Design review of a minibinder against a DinB-like protein

The target is a DinB-like domain-containing protein from Actinomycetes, and the sequence used here may be a single domain of it. The site combines residues from its helices with several stretches of loop, and presents a mixture of charged and aromatic side chains.

Target sequence: MSTSTTGDVRAAQRILADAFTRMDDLAEELTASIDDVVAKYRPDPESNSIAWLVWHSARVMDDHVSELAGKPQLWDTWREKFDLPFGPEATGYGQRPADVRKVHPDLDKLYAYFHAVYERVIEYIESLTPEELDRVVDRRWDPPVTASSRLVSVLGDVTQHLGQASYVKGLAERADAD

The starting design is a helical minibinder of 78 residues: QELTESQQKNRAALRRVVDELRARGLDPSDPRAFARALREEVGKTGAEPTYRDRKEVLLAAGVRFESEGTFMLFMSQI

Structure prediction before any mutation:
């Protein structure tokens, strides 16, 4: 069943933990370095804001990694603190400009949620075994999705969205300077 | 395993979108066609489909994507 070795797991753990830690560092920097005006800024009516992008990134990590770990999402208890007008399972995917504008939580609270999810992700990574790394979690894809493949997909999504948030920050700060 | 009333409503709305697009000869994996049809359906029903609702319905309907990662990125683009 599993073809991964203990050495393979240790290498995967080192790489993935480093990568997700960089995302936590970036989320901290983003939320600590802006105010509410910059956090809500959108380059055009169809664009996502920094606040939305950071929230969405945390929701994606929570949704997918909590599922991998077999745990309830952290969002189940955190969503009450955010008071968002969305259903309890909302992750932001497919939301329209009107929905994006509704995402403006306190930046400290936003990072606190992101960081709590990040800690859940690190805990899961540290718990990996050869069997878990290779575990098939969705057979509807070709090739079937493994736990390791899903972690890579989640990392890619978060990296892309936080990169977008960093780009929007630069745009917002230059526009404000005018 | 038991879907909530909200999940049932959302998934029924998505199935109607896929069926309508196919009946009109449109590709449900075309993000512009899908987004337009979904907007109309949401306007009529007030459905709030989640990522999981969309994945479950589209995959069950045989709408194909290259990978889970590609599907995640695809959803971010529409």
């Amino acid at each position: 069943m599993s073809t991964s070795t203990t050495g393979d797991v240790r290498a995967a753990q080192r790489i993935l933990a480093d990568a997700f830690t960089r995302m936590d560092d970036l989320a901290e920097e983003l939320t600590a370095s802006i105010d509410d005006v910059v956090a809500k800024y959108r380059p055009d009516p169809e664009s996502n804001s920094i606040a939305w992008l950071v929230w969405h990134s945390a929701r994606v990590m929570d949704d997918h990694v909590s599922e991998l770990a077999g745990k309830p999402q952290l969002w189940d208890t955190w969503r009450e603190k955010f008071d968002l007008p969305f259903g309890p399972e909302a992750t932001g995917y497919g939301q329209r400009p009107a929905d994006v504008r509704k995402v403006h939580p306190d930046l400290d609270k936003l990072y606190a949620y992101f960081h709590a999810v990040y800690e859940r992700v690190i805990e899961y990574i540290e718990s990996l075994t050869p069997e878990e790394l290779d575990r098939v979690v969705d057979r509807r894809w070709d090739p079937p999705v493994t736990a390791s493949s899903r972690l890579v997909s989640v990392l890619g999504d978060v990296t892309q969205h936080l990169g977008q948030a960093s780009y929007v920050k630069g745009l917002a700060e230059r526009a404000d300077a005018d | 395993q038991e879907l909530t009333e909200s999940q049932q409503k959302n998934r029924a709305a998505l199935r109607r979108v896929v069926d309508e697009l196919r009946a009109r000869g449109l590709d449900p994996s075309d993000p512009r066609a899908f987004a337009r049809a979904l907007r109309e359906e949401v306007g009529k029903t007030g459905a709030e489909p989640t990522y999981r609702d969309r994945k479950e319905v589209l995959l069950a309907a045989g709408v194909r994507f290259e990978s889970e990662g590609t599907f995640m990125l695809f959803m971010s683009q529409i």

All structures and binding outcomes described here come from computation, and none has been measured.

In the starting model, the binder meets the target mainly through its third and fourth helices. Binder Arg52 forms salt bridges with target Asp63 and Glu67, while binder Lys55, Glu56 and Glu68 pair with target Asp138, Arg140 and Arg150, respectively. Binder Leu59, Phe65 and Phe71 gather around target Trp141. Elsewhere, binder Tyr51 and Met72 rest against target His64, and binder Met75 against target Tyr93. Each trial alters the best design so far, called the incumbent, and is compared with it.

Trial 1 changes binder Met72 to Phe, and predicted affinity increases. The methionine, in the fourth helix, lies against target His64 and Ser153. The phenylalanine keeps those contacts and also reaches target Val154 and Asp157, which suggests that a broad, rigid ring fills this helical surface better than a flexible chain. Elsewhere, binder Val42 meets target Gly94 and binder Ser76 gains a backbone hydrogen bond to target His161, while binder Tyr51 loses touch with target Tyr93. Phe72 is carried forward.

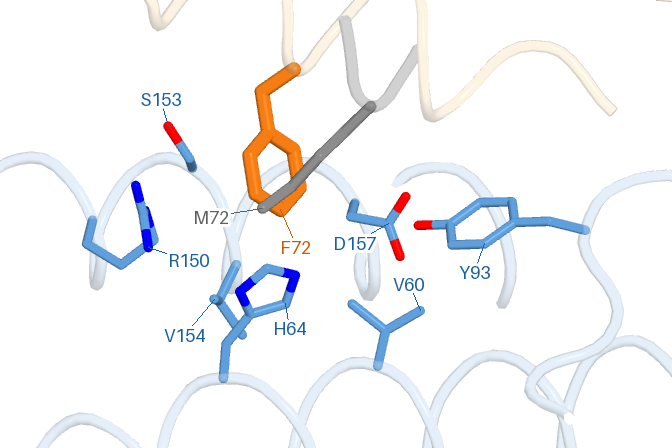
Binder Met72 to Phe, with the old side chain in gray, the new one in orange and target residues in blue, including His64, Ser153, Val154 and Asp157. Dashes in these pictures mark polar contacts in a single prediction; a bond that most other predictions lack is treated as absent in the text.

Trial 2, binder Arg54 to Phe, is strongly favored by the calculation. This third-helix position lies against target Tyr93 both before and after. An aromatic ring is plausibly a better partner for the tyrosine, and it avoids the cost of partly burying a charge. The backbone of binder Gly43 also gains a hydrogen bond to target Arg96, and binder Ile78 bonds backbone to backbone with target Gly94, although some contacts go, including the hydrogen bond from binder Ser76 to target Asp157. The incumbent now carries Phe54 and Phe72.

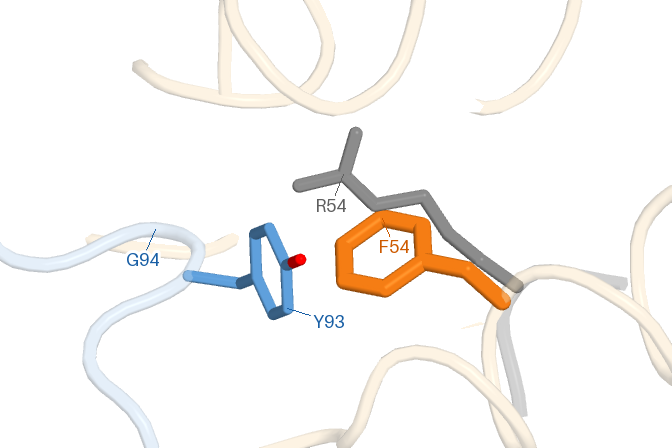
Binder Arg54 to Phe, beside target Tyr93 and Gly94.

Trial 3 changes binder Ser6 to Ala and leaves predicted affinity about the same. The serine, in the first helix, only grazes target Glu89, and the alanine has no lasting contact with the target. A hydrogen bond appears between binder Ser76 and target Gln160 without evident benefit. The incumbent stays.

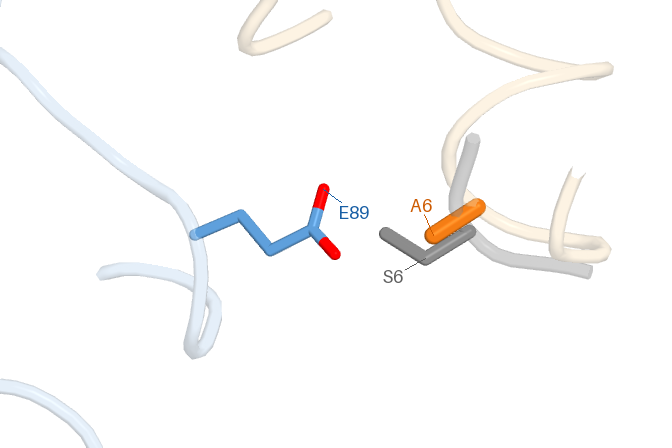
Binder Ser6 to Ala, with target Glu89.

In trial 4, binder Gln8 to Arg, the calculation shows no real preference. Neither side chain at this first-helix position engages the target consistently, so the added charge has no obvious partner. The neighboring binder Gln7 comes to rest on target Glu89, but the substitution is not adopted.

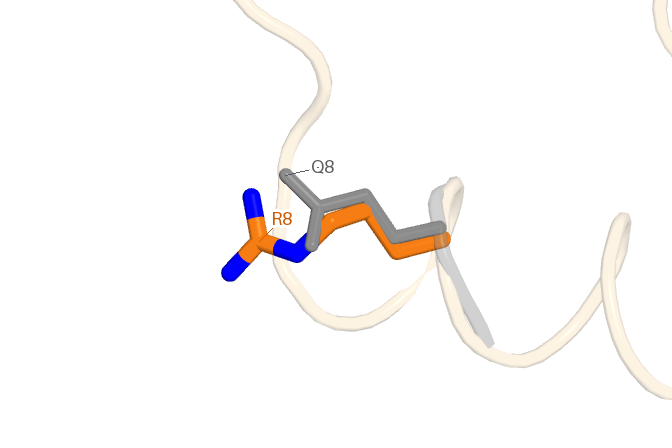
Binder Gln8 to Arg, with no target residue near enough to draw.

Trial 5 changes binder Lys55 to Tyr, and predicted affinity decreases sharply. From the third helix, the lysine forms a salt bridge with target Asp138 and leans on target Trp141, though it also sits near the like charges of target Arg140 and Arg150. The tyrosine holds no stable contact, and the binder adopts a different pose. The salt bridge and slender shape of lysine appear to be worth more than any relief from repulsion, so Lys55 remains.

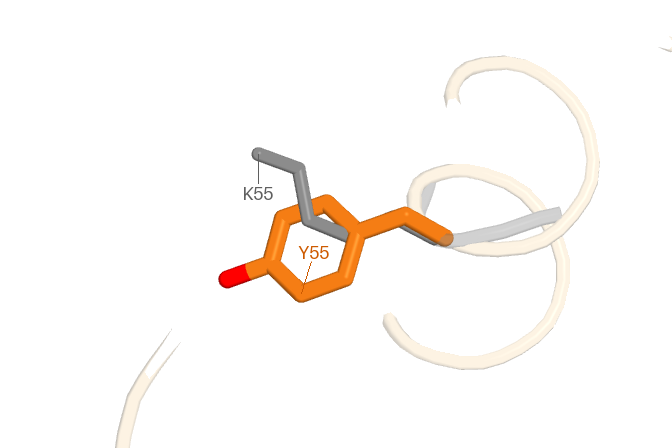
Binder Lys55 to Tyr, with the old binder superimposed on the new pose and no target residue near enough to draw.

Trial 6 combines binder Gly43 to Glu, Glu56 to Asp, Phe65 to Leu and Glu68 to Val, and the set is heavily disfavored by the calculation. In the incumbent, the Gly43 backbone bonds to target Arg96, Glu56 pairs with target Arg140, and Phe65 brushes target Trp141. Binder Glu68 pairs with target Arg150 while lying against target Trp141 and Val145. The variant cannot be placed reliably on the target, so its contacts are unknown. Shortening one acidic side chain and removing another could disrupt their salt bridges, but no single substitution can be blamed. None is kept.

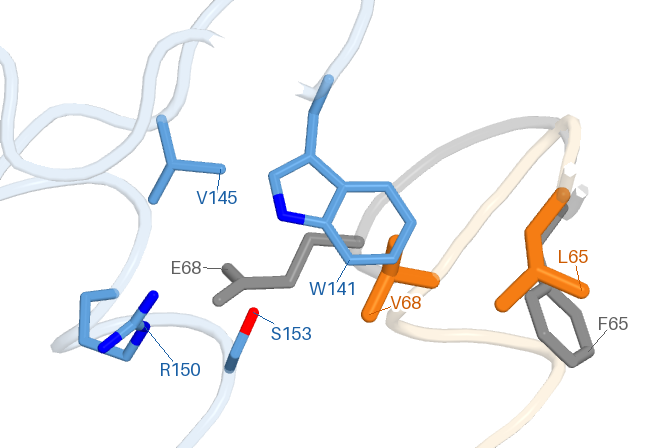
Binder Glu68 to Val and Phe65 to Leu, with the variant overlaid on the earlier pose near target Trp141, Val145, Arg150 and Ser153.

With binder Glu48 to Ala in trial 7, predicted affinity is essentially unchanged. The glutamate, in the loop before the third helix, touches target Phe86 and Ala90 and hydrogen bonds to the backbone of target Gly87. Alanine keeps only the Ala90 contact. Either the lost interactions contribute little, or changes elsewhere offset them, such as a new salt bridge from binder Arg39 to target Glu46. The incumbent retains Glu48.

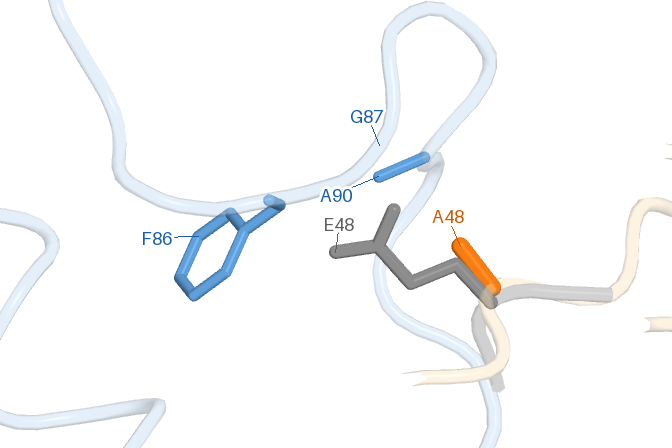
Binder Glu48 to Ala, with target Phe86, Gly87 and Ala90.

Trial 8, binder Ser6 to Asn, is neither favored nor disfavored by the calculation. Like serine, asparagine makes only glancing contact with target Glu89. Together with the alanine result, this suggests that the position lies too far toward the edge of the interface to matter much. The incumbent stands.

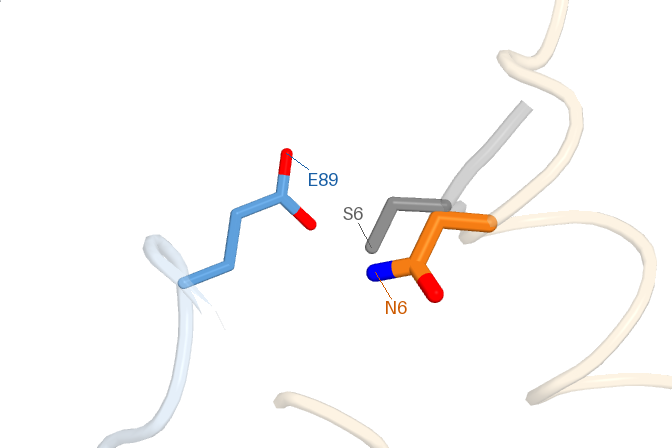
Binder Ser6 to Asn, with target Glu89.

Trial 9 changes binder Glu66 to Pro, with no appreciable effect on predicted affinity. Both residues merely skim target Asp142 from the loop before the fourth helix, and binder Phe72 regains contact with target Val154. The loop seems to tolerate losing a charge and gaining a stiffer backbone, but the proline is not carried forward.

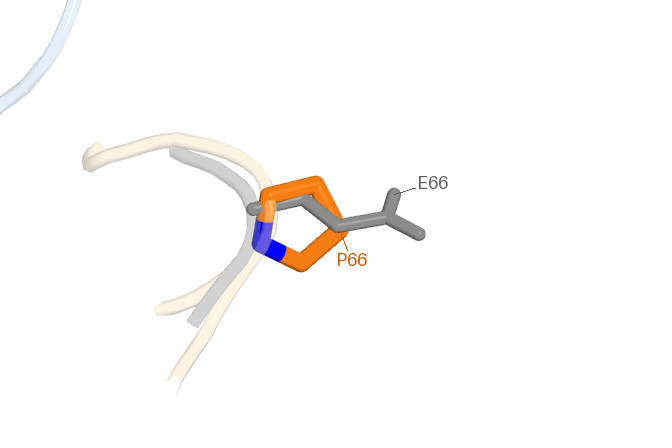
Binder Glu66 to Pro, with no target residue close enough to be shown.

In trial 10, binder Glu48 to Thr, predicted affinity holds roughly level. Threonine, like alanine, stays against target Ala90 and gives up target Phe86 and the hydrogen bond to target Gly87. This time nothing is gained elsewhere, which strengthens the inference that the glutamate's extra contacts are dispensable. The incumbent is unchanged.

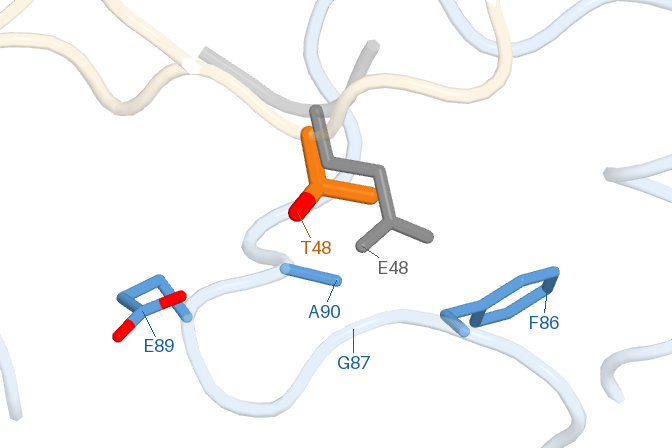
Binder Glu48 to Thr, with target Phe86, Gly87, Glu89 and Ala90.

Trial 11 changes binder Met75 to Phe and brings a large decrease in predicted affinity. Either side chain rests on target Tyr93 from the fourth helix. The backbone hydrogen bond between binder Ile78 and target Gly94 is lost, while binder Ser76 gains contact with target Asp157 and binder Phe72 with target Val154. These contacts do not explain so large a loss. One possibility is that flexible methionine fits beside a tyrosine already engaged by binder Phe54, where another rigid ring fits poorly. Met75 stays.

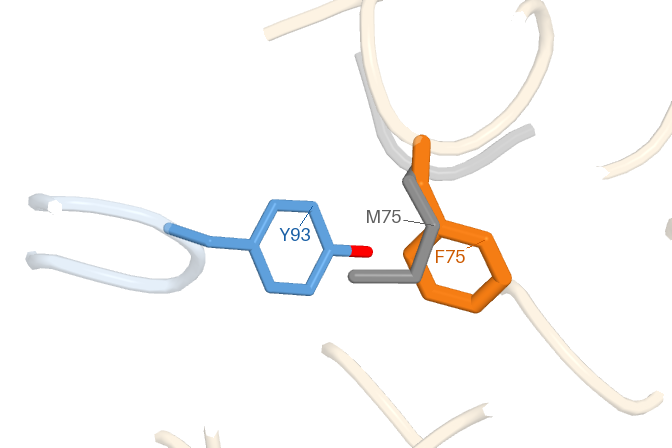
Binder Met75 to Phe, beside target Tyr93.

Trial 12, binder Glu68 to Lys, is strongly disfavored by the calculation. The lysine still lies along target Trp141 and Val145 and finds a hydrogen bond to target Ser149, but the salt bridge with target Arg150 is gone. Since the packing survives, the likely cause is the charge reversal, which puts a positive group near the arginine in place of its acidic partner. The incumbent keeps Glu68.

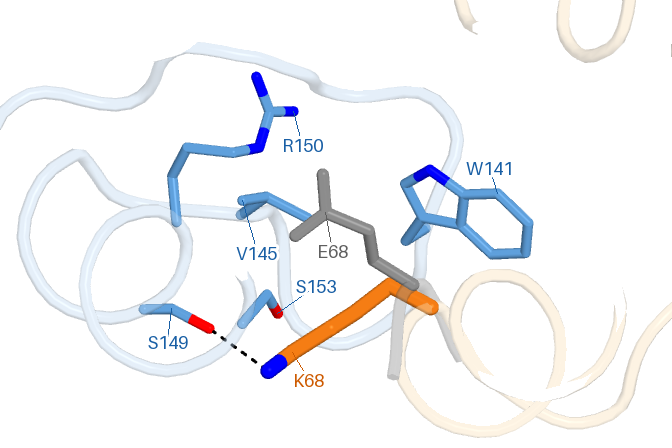
Binder Glu68 to Lys, with target Trp141, Val145, Ser149, Arg150 and Ser153.

Trial 13 changes binder Phe72 to Thr, and predicted affinity decreases steeply. In the incumbent, the ring spans target His64, Arg150, Ser153 and Asp157. With threonine, the modelled complex is too uncertain for contacts to be read. A short, branched side chain probably cannot cover the same surface, and it is also less suited to a helix. The substitution is dropped.

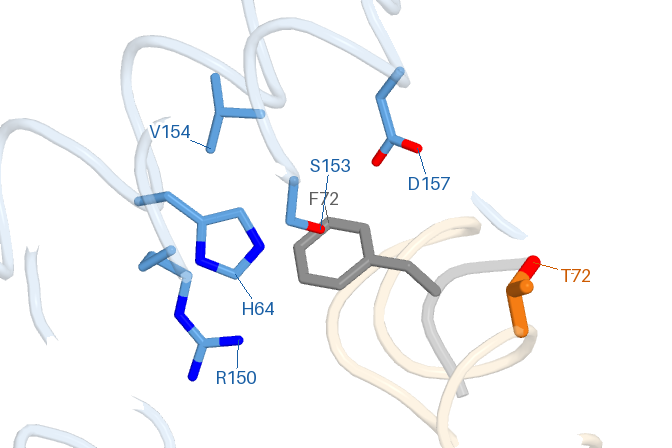
Binder Phe72 to Thr, with target His64, Arg150, Ser153, Val154 and Asp157.

In trial 14, binder Phe72 to Ser is disfavored by a wide margin in the calculation. Serine maintains none of the ring's contacts, and the binder shifts on the target. Binder Glu68 loses its salt bridge to target Arg150, binder Gly43 its bond to target Arg96, and binder Ile78 its contact with target Tyr93. Taken together, the variants at binder position 72 suggest that hydrophobic bulk here helps seat the wider interface, with phenylalanine doing so better than methionine. Phe72 is retained.

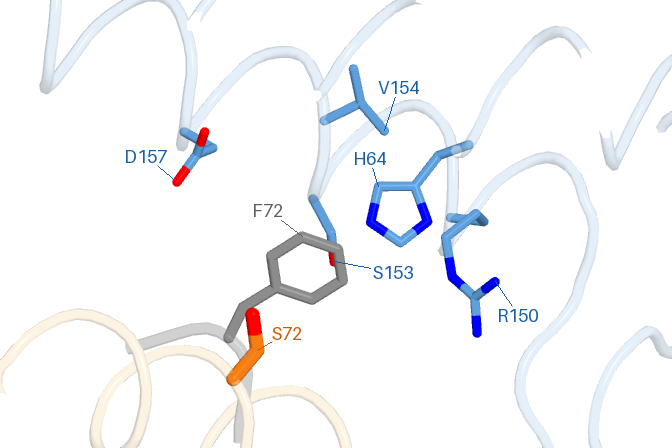
Binder Phe72 to Ser, with target His64, Arg150, Ser153, Val154 and Asp157.

Trial 15 combines binder Ser6 to Ala, Gln8 to Arg, Gly69 to Ala and Leu73 to Gly, and predicted affinity increases. Binder Ala6 and Arg8 have no persistent target contact. In the fourth helix, Ala69 lightly touches target Ser153 where glycine had no regular partner, and Gly73 gives up the leucine's marginal contact with target Gln160. Binder Phe72 now reaches target Val60, binder Leu38 meets target Gly94, and binder Arg39 pairs with target Glu46, while the backbone bonds from binder Gly43 and Ile78 to the target disappear.

The first-helix substitutions each made no difference alone, which points toward those in the fourth helix. Alanine may steady that helix, and removing the leucine may let it settle differently. Neither is tested separately, however, so the gain belongs to the set. All four substitutions enter the incumbent.

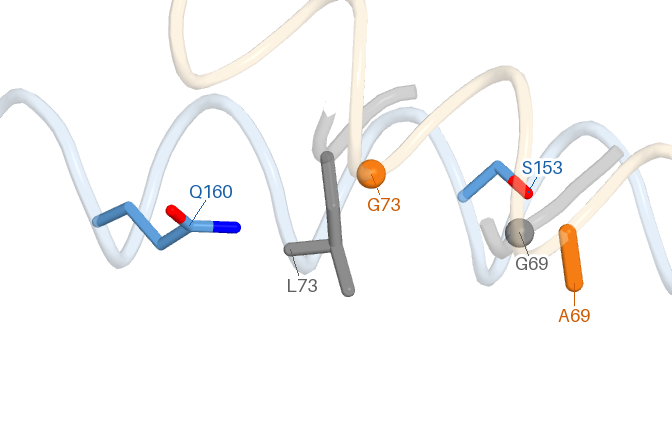
Binder Gly69 to Ala and Leu73 to Gly, with target Ser153 and Gln160.

Trial 16 changes binder Phe65 to Trp, and the calculation rates the two designs about equally. In the incumbent this loop residue lies against target Trp141, and tryptophan does the same. The larger ring finds no additional partner, which may be why it adds nothing. Phe65 stays.

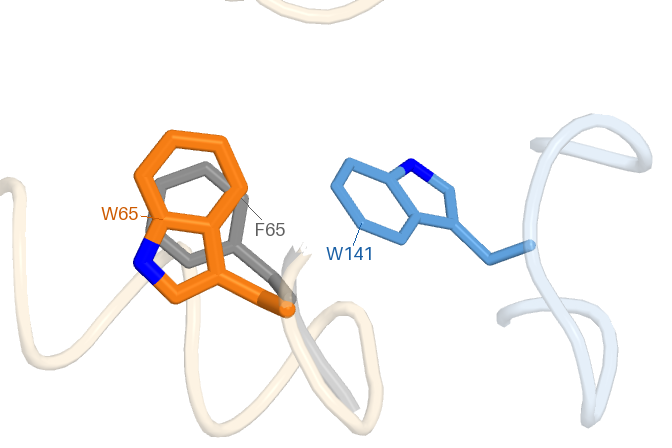
Binder Phe65 to Trp, beside target Trp141.

The best design overall is the one from trial 15: QELTEAQRKNRAALRRVVDELRARGLDPSDPRAFARALREEVGKTGAEPTYRDFKEVLLAAGVRFESEATFFGFMSQI

It differs from the start by Ser6 to Ala, Gln8 to Arg, Arg54 to Phe, Gly69 to Ala, Met72 to Phe and Leu73 to Gly. Its predicted affinity is far higher than that of the starting design, and its interface is modelled with confidence.

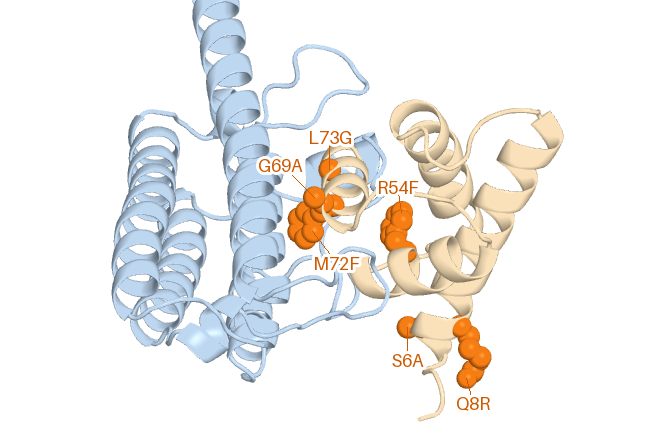
The whole final complex, with the target in pale blue, the binder in pale orange and the side chains that differ from the start as orange spheres.

For this target, the predictions favor a binder whose third and fourth helices combine well-placed aromatic rings with matched charges. They favor phenylalanine at binder position 72, covering the target surface around His64, Ser153 and Asp157, and at binder position 54, against target Tyr93. That tyrosine is better served by methionine than phenylalanine at binder position 75. They also favor a positive side chain at binder position 55 for target Asp138, and a negative one at binder position 68 for target Arg150. Ala69 and Gly73 in the binder are supported only as part of their combined substitution.

The final model also retains salt bridges from binder Arg52 to target Asp63 and Glu67 and from binder Glu56 to target Arg140, along with binder Tyr51 on target His64 and binder Leu59 and Phe71 on target Trp141, though no trial isolates their contributions. The single substitutions tried at binder positions 6, 8, 48, 65 and 66 make little predicted difference. What the predictions argue against is a small polar residue at binder position 72, phenylalanine at 75, tyrosine in place of the lysine at 55, and a reversed charge at 68.